# Shaping a minibinder for a TIGR02996 domain protein

The target is a TIGR02996 domain-containing protein from *Frigoriglobus tundricola*, and the sequence used here may be a single domain of it. Its binding site is a helical surface where nonpolar side chains lie among charged ones, most of them acidic.

Target sequence: MDFHKATMDEEEPFLRALLANPHDRVTRQVYADWLADRNDPRAEFLHLHARLAAAGSGHPERPGLRQRINQLRALLPSWWLDHVG

Starting minibinder, 72 residues: SPEREEEIRYLYIRVVLLVPIVKRKNPDYDNSEVKRRVKEAKRSGSDEEEIRVLREIVAELKAVIKELRAAQ

Here is the predicted structure of the unmutated complex.
Amino acid sequence: MDFHKATMDEEEPFLRALLANPHDRVTRQVYADWLADRNDPRAEFLHLHARLAAAGSGHPERPGLRQRINQLRALLPSWWLDHVG
Amino acid sequence: SPEREEEIRYLYIRVVLLVPIVKRKNPDYDNSEVKRRVKEAKRSGSDEEEIRVLREIVAELKAVIKELRAAQ
């Protein structure tokens, strides 16, 4: 995977941490919050996934969360989506 | 308390990941004082004190990064 200097200089430590611990909710939240501080739309994707994981089966907000996640999946870079799962 | 332990872990991970950002922008940055403060806060045995110190360190690292970005 080829990371461009301008966007990857600061985020590489987060991406490495996620690669090492892909199921760690706390690390994902740290990264999501860092992206939000930068006004990066990828933050919303991570926050919505966290909300979906926390919502119980049948919770009424789940379909809306899935719909928004799918919209973002069409707009975000595929290399990043592959990396964060 | 599990809630405070999770917050400590969140803040600690944040510190650990912000330091490389500072070092990339300023390779001469020395994080030994940050390491010392984290150890001392953990040794206090107080979750509240540890959270307070970690929040201070996060704020300081964010300010350093902001200054370094402005200098670019």
């Amino acid at each position: 995977m080829d990371f461009h200097k301008a966007t990857m200089d600061e985020e590489e430590p987060f991406l490495r941490a996620l690669l090492a611990n892909p199921h760690d909710r706390v690390t994902r939240q740290v990264y999501a919050d860092w992206l939000a501080d930068r006004n990066d739309p990828r933050a919303e994707f991570l926050h919505l996934h966290a909300r979906l994981a926390a919502a119980g089966s049948g919770h009424p907000e789940r379909p809306g969360l899935r719909q928004r996640i799918n919209q973002l999946r069409a707009l975000l870079p595929s290399w990043w989506l592959d990396h964060v799962g | 308390s599990p809630e405070r332990e999770e917050e400590i872990r969140y803040l600690y991970i944040r510190v650990v990941l912000l330091v490389p950002i500072v070092k990339r922008k300023n390779p001469d940055y020395d994080n030994s004082e940050v390491k010392r403060r984290v150890k001392e806060a953990k040794r206090s045995g107080s979750d509240e004190e540890e959270i307070r110190v970690l929040r201070e360190i996060v704020a300081e690292l964010k300010a350093v990064i902001k200054e370094l970005r402005a200098a670019q």

The nonpolar part of the site includes target Pro13, Phe14, Ala17, Val26 and Val30, and the acidic part includes target Asp9, Glu10, Glu12, Asp33 and Asp37. The binder meets this surface with helices 1 and 3.

All structures and outcomes here are computed predictions, and none comes from a binding measurement. Each variant is made from, and compared with, the working design: the best so far, initially the starting minibinder.

## 1. Y10S+L17Y

Q: On binder helix 1, Tyr10 lies against target Val26, Gln29, Val30 and Asp33 and hydrogen-bonds to that aspartate. Binder Leu17 rests on target Pro13, Phe14 and Ala17. What happens when they become serine and tyrosine, respectively?

A: The variant ranks far lower, and the binder cannot be placed reliably. Removing one ring may leave a gap while adding another causes crowding, but the two effects cannot be separated.

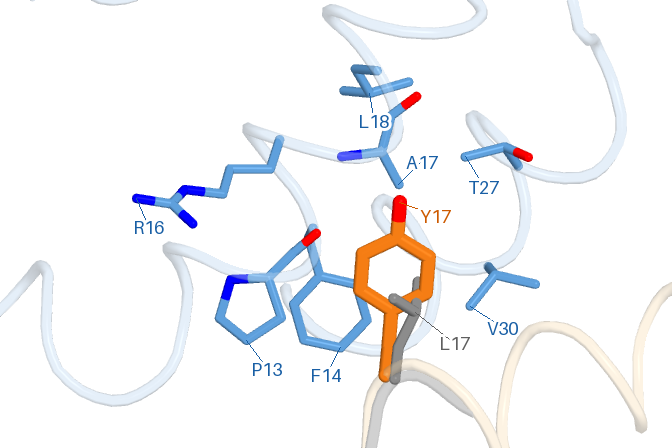
L17Y overlaid on the earlier pose near target Pro13, Phe14 and Ala17, with the old side chain gray, the new one orange and target residues blue. Each close-up shows one of several predicted models, with close polar atoms joined by dashes; some don't hold up in repeat predictions, and the text doesn't count them.

## 2. L17M

Q: Can methionine stand in for binder Leu17 against target Pro13, Phe14 and Ala17?

A: The predicted loss is large, and no dependable binding arrangement emerges. Both side chains are hydrophobic, so this patch probably favors the branched shape of leucine over a longer, more flexible chain.

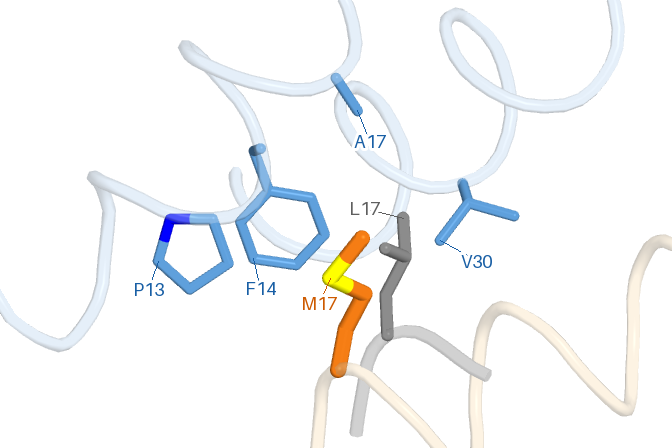
L17M beside target Pro13, Phe14, Ala17 and Val30.

## 3. Y10V+K62G

Q: Binder Tyr10 spans target Val26, Gln29, Val30 and Asp33, while Lys62 on binder helix 3 forms a salt bridge with target Asp37. How do valine and glycine fare in their places?

A: They come out far behind in the prediction, with the binder's position uncertain. Valine lacks tyrosine's reach and hydroxyl, and glycine removes a charge and can loosen a helix. Either could be responsible.

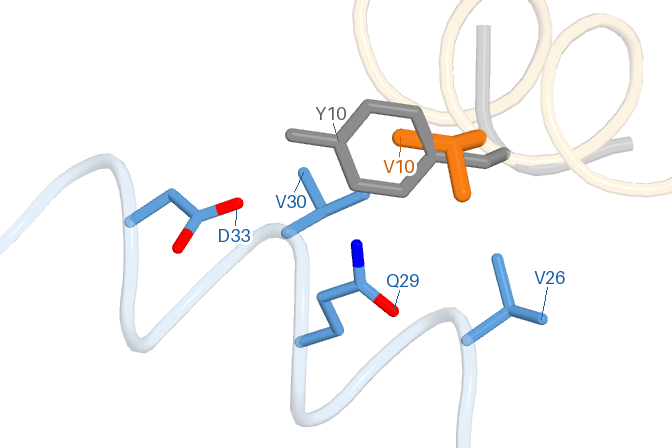
Y10V with target Val26, Gln29, Val30 and Asp33.

## 4. I13V

Q: Binder Ile13, on helix 1, touches target Val26 and Val30. What comes of trimming it by one carbon to valine?

A: The modelled interface improves, and I13V joins the working design. Valine keeps both contacts. Elsewhere, binder Glu6 loses its contact with target Val26, and binder Arg9 approaches the like-charged target Arg25. These shifts do not explain the gain, though the smaller side chain may let the helix settle more comfortably.

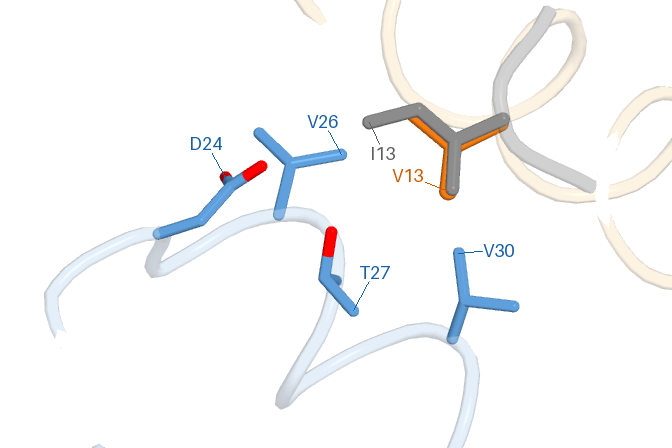
I13V among target Asp24, Val26, Thr27 and Val30.

## 5. R14Q+Q72V

Q: Arg14 on binder helix 1 contacts target Val30 and pairs with target Asp37, while the binder's last residue, Gln72, only grazes target Met1. What if they become glutamine and valine?

A: The ranking is essentially unchanged, and neither substitution is kept. Binder Gln14 retains the contact with target Val30 but has no salt bridge, and binder Val72 finds no lasting partner. The bridge therefore seems dispensable, unless the second substitution masks its loss.

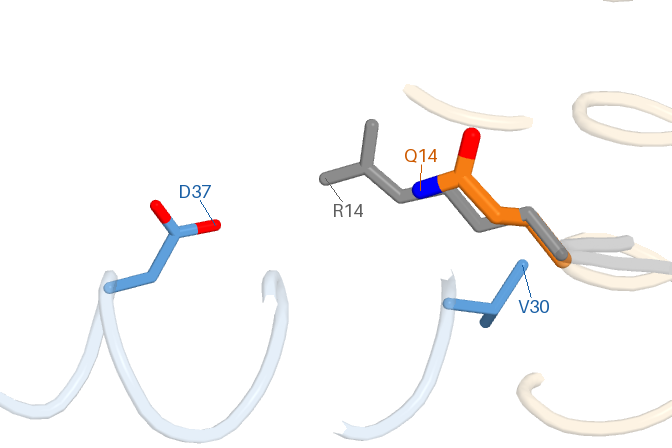
R14Q near target Val30 and Asp37.

## 6. K62R+I65V

Q: On binder helix 3, Lys62 pairs with target Asp37 and Ile65 brushes target Glu10. What is the effect of changing them to arginine and valine?

A: The variant ranks lower. Binder Arg62 preserves the salt bridge, while Val65 has no consistent contact with the target. Such small contact changes offer no clear explanation, and neither substitution can be singled out.

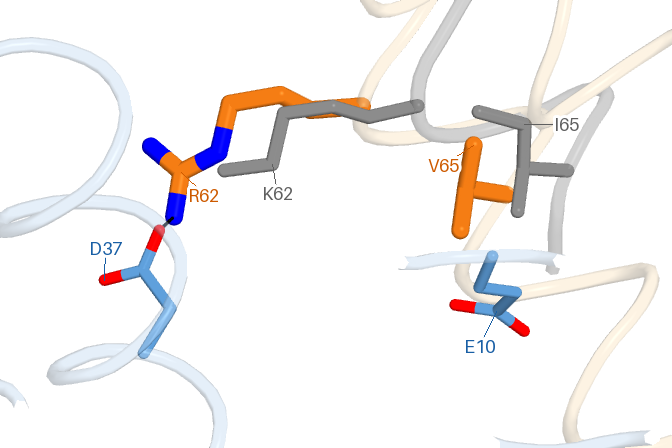
K62R+I65V with target Glu10 and Asp37.

## 7. P20E

Q: Binder Pro20 sits within helix 1, against target Pro13. How does glutamate do there?

A: It comes out about level in the prediction, so proline stays. Binder Glu20 still touches target Pro13, which binder Arg24 now also reaches, and binder Arg9 is no longer close to target Arg25. The contact apparently does not require proline's ring.

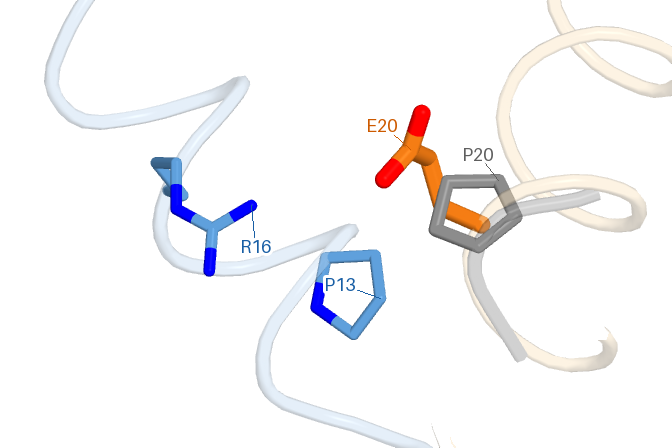
P20E beside target Pro13 and Arg16.

## 8. L17K+R24S

Q: Binder Leu17 covers target Pro13, Phe14 and Ala17. Farther along helix 1, binder Arg24 touches target Asp9 and forms a salt bridge with target Glu12. What follows when they become lysine and serine?

A: The modelled interface deteriorates sharply, leaving no trustworthy placement. A charge on the nonpolar patch is a plausible cause, given the sensitivity seen with L17M, although shortening Arg24 may contribute.

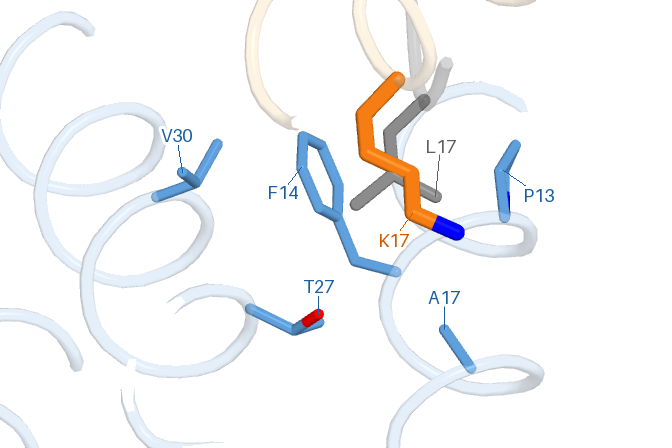
L17K near target Pro13, Phe14 and Ala17.

## 9. Y10F

Q: In the working design, binder Tyr10 lies on target Gln29, Val30 and Asp33, with a hydrogen bond to the last. What does removing just its hydroxyl do?

A: It brings a large predicted loss. Phenylalanine rests against target Val26, Gln29 and Val30 but no longer engages Asp33. Because the ring remains in contact, the hydrogen bond from hydroxyl to carboxylate is probably what is missed.

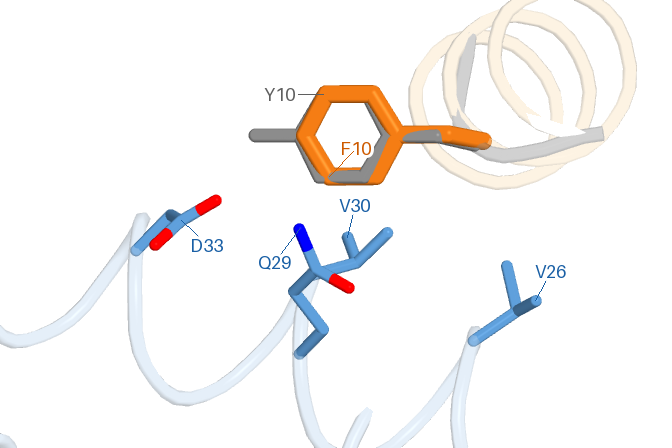
Y10F against target Val26, Gln29, Val30 and Asp33.

## 10. Y10A

Q: What if binder Tyr10, with its contacts to target Gln29, Val30 and Asp33, is cut back to alanine?

A: This variant ranks far lower, and how it would dock is unclear. A methyl group can supply neither the ring's broad surface nor the hydrogen bond, which likely accounts for the drop.

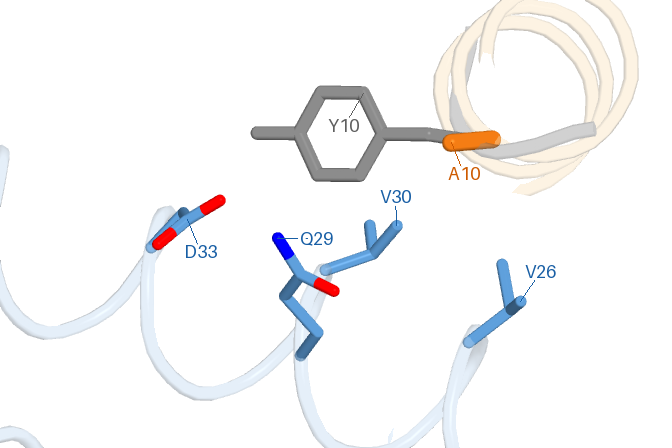
Y10A facing target Val26, Gln29, Val30 and Asp33.

## 11. R14L+R24Q

Q: Binder Arg14 touches target Val30 and bridges to Asp37, and binder Arg24 touches target Asp9 and bridges to Glu12. How do leucine and glutamine, respectively, compare?

A: The pair comes out ahead in the prediction, and both join I13V in the working design. Binder Leu14 leans on target Val30, and binder Gln24 hydrogen-bonds to the backbone of target Asp9. Both salt bridges are gone. Exposed ion pairs compete with water, so nonpolar packing or a shorter polar link may serve better, but neither substitution can take the credit alone.

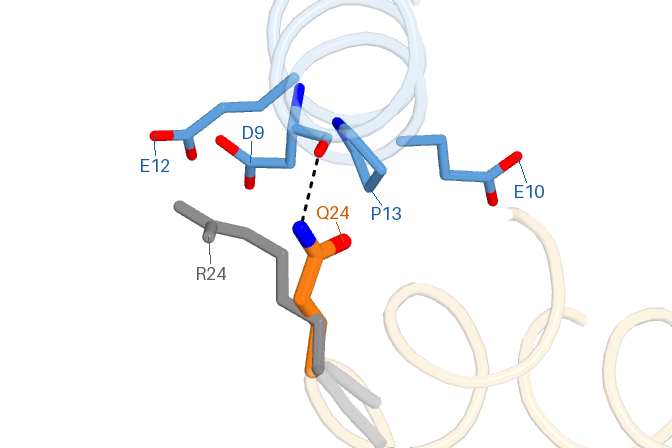
R24Q near target Asp9, Glu10, Glu12 and Pro13.

## 12. Y10A+P20F

Q: Binder Tyr10 meets target Gln29, Val30 and Asp33, and binder Pro20 meets target Pro13. What results from alanine at the first position and phenylalanine at the second?

A: The result is a large predicted loss, with no reliable model of the complex. Y10A alone has a similar effect on the previous working design and may be sufficient here. Phenylalanine does not rescue it.

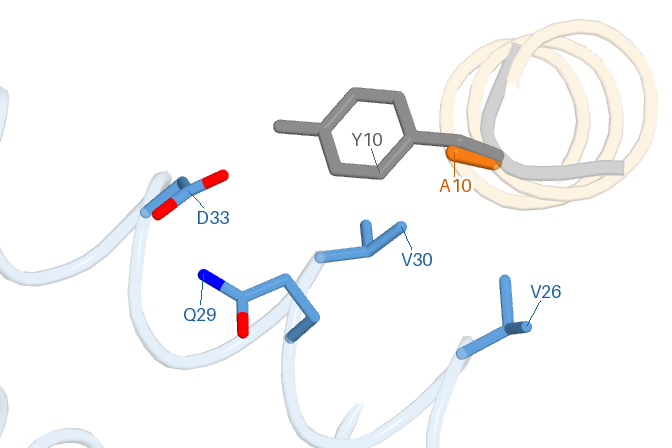
Y10A overlaid on the earlier pose, with target Val26, Gln29, Val30 and Asp33.

## 13. P20Y

Q: How does the design respond when binder Pro20, next to target Pro13, becomes tyrosine?

A: The modelled interface deteriorates greatly. Tyrosine still touches target Pro13, and binder Gln24 gains a contact there too, so the contacts do not account for the result. Since glutamate is tolerated, aromatic bulk may be the difficulty.

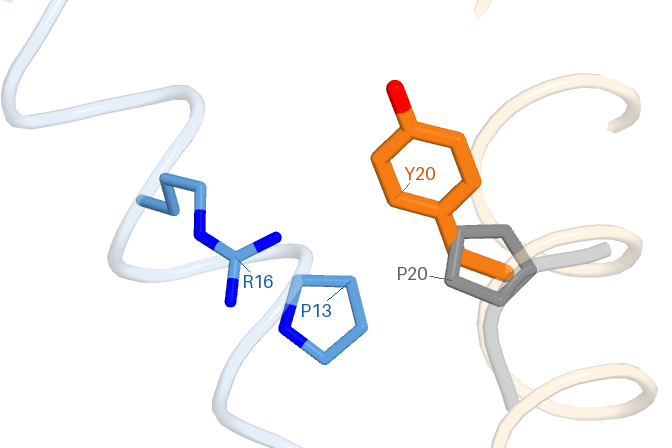
P20Y beside target Pro13 and Arg16.

## 14. Q24N

Q: Binder Gln24 hydrogen-bonds to the backbone of target Asp9. Does it matter if asparagine, one carbon shorter, replaces it?

A: The variant ranks about the same, and glutamine is retained. Asparagine only skims target Asp9, probably for lack of reach. This suggests that the hydrogen bond itself contributes little.

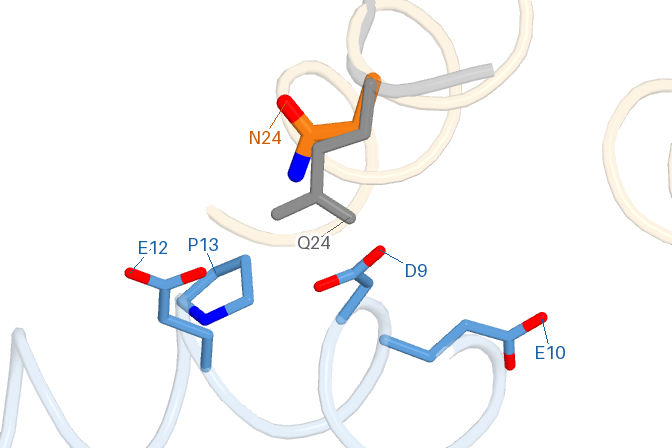
Q24N with target Asp9, Glu10, Glu12 and Pro13.

## 15. I21R+R69E

Q: Ile21 on binder helix 1 nestles against target Glu10, Pro13 and Phe14. Arg69 on binder helix 3 pairs with target Glu10 but lies near the like-charged target Arg38. What happens when they become arginine and glutamate?

A: The variant falls far behind in the prediction and has no well-defined placement. Arginine may disrupt nonpolar packing, and glutamate may repel target Glu10, but their shares are unresolved.

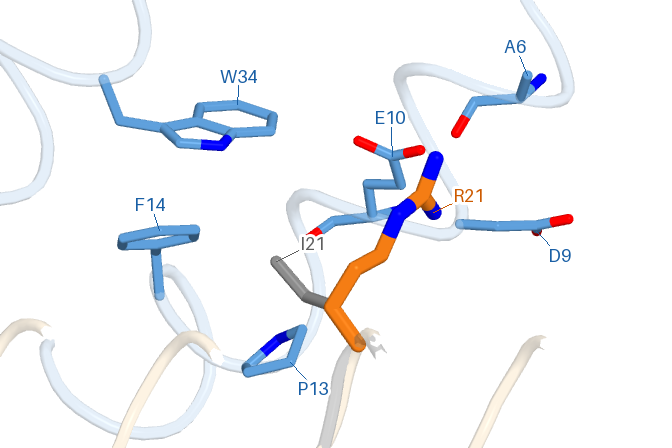
I21R overlaid on the earlier pose, near target Glu10, Pro13, Phe14 and Trp34.

## 16. Y10E

Q: Can glutamate take over from binder Tyr10 at target Gln29, Val30 and Asp33?

A: It ranks far lower, and the binding geometry becomes uncertain. As with the other replacements here, losing tyrosine's hydrogen bond is a likely cause. A negative charge beside target Asp33 may add repulsion.

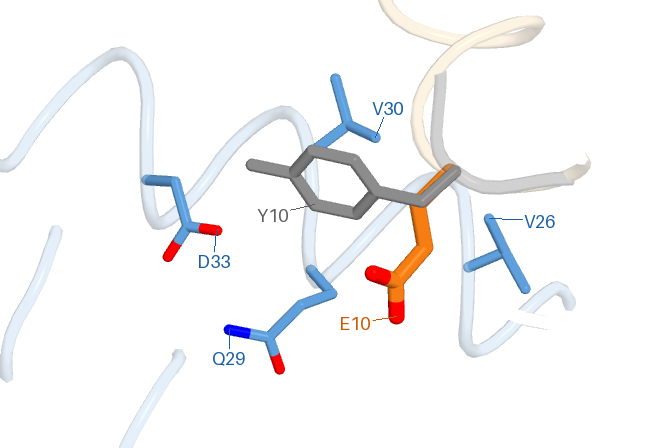
Y10E overlaid on the earlier pose, beside target Val26, Gln29, Val30 and Asp33.

## 17. R69E

Q: Binder Arg69 bridges to target Glu10 while sitting close to target Arg38. What does reversing its charge do on its own?

A: There is a predicted loss, so arginine stays. Binder Glu69 forms a salt bridge with target Arg38 but now neighbors the like-charged target Glu10, against which binder Ile21 and Lys25 stop packing. The new ion pair seems not to repay the disturbance around that glutamate.

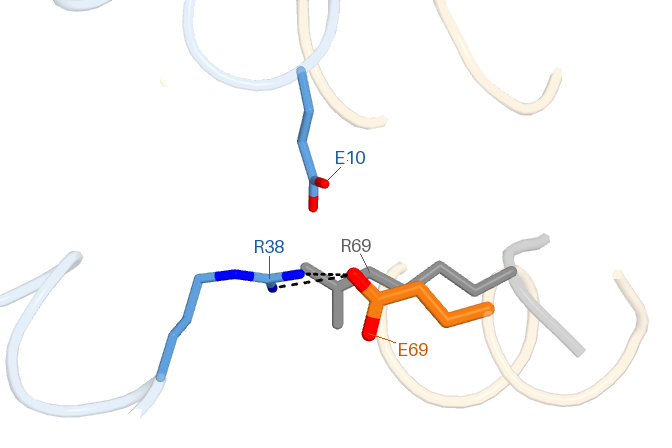
R69E with target Glu10 and Arg38.

## The resulting design

The best design overall is variant 11, which carries I13V+R14L+R24Q. It ranks far higher than the starting minibinder, and its interface is predicted with confidence.

Final sequence: SPEREEEIRYLYVLVVLLVPIVKQKNPDYDNSEVKRRVKEAKRSGSDEEEIRVLREIVAELKAVIKELRAAQ

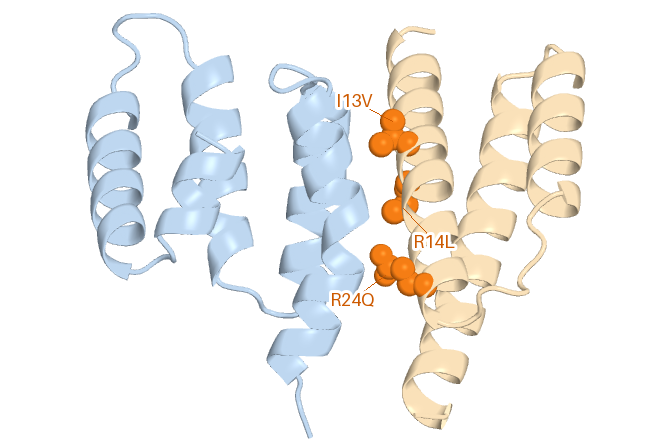
The whole final complex, with the target pale blue, the binder pale orange and the I13V+R14L+R24Q side chains as orange spheres.

## What this target wants from a binder

The predictions favor a helix that fits closely over the target's nonpolar surface, anchored by binder Tyr10 and Leu17. Position 10 calls for tyrosine, with its ring on target Gln29 and Val30 and its hydroxyl bonded to target Asp33. Position 17 favors leucine against target Pro13 and Phe14. Even the conservative Y10F and L17M bring large predicted losses.

Branched hydrophobic residues surround these anchors. Binder Val13 is preferred to isoleucine over target Val26 and Val30. Binder Leu14 meets target Val30 and binder Ile21 meets target Glu10, Pro13 and Phe14, although neither position is tested alone. At the edge, binder position 20 accepts proline or glutamate, and position 24 accepts glutamine or asparagine. The favored design also keeps positive charges, with binder Lys25 and Arg69 facing target Glu10 and binder Lys62 facing target Asp37.

The predictions argue against replacing either anchor, placing a bulky aromatic such as tyrosine at binder position 20, or making binder position 69 acidic. Charges on the nonpolar patch also look unfavorable, though that evidence comes from paired substitutions. Salt bridges need not all be preserved: the highest-ranking design gives up those at binder positions 14 and 24.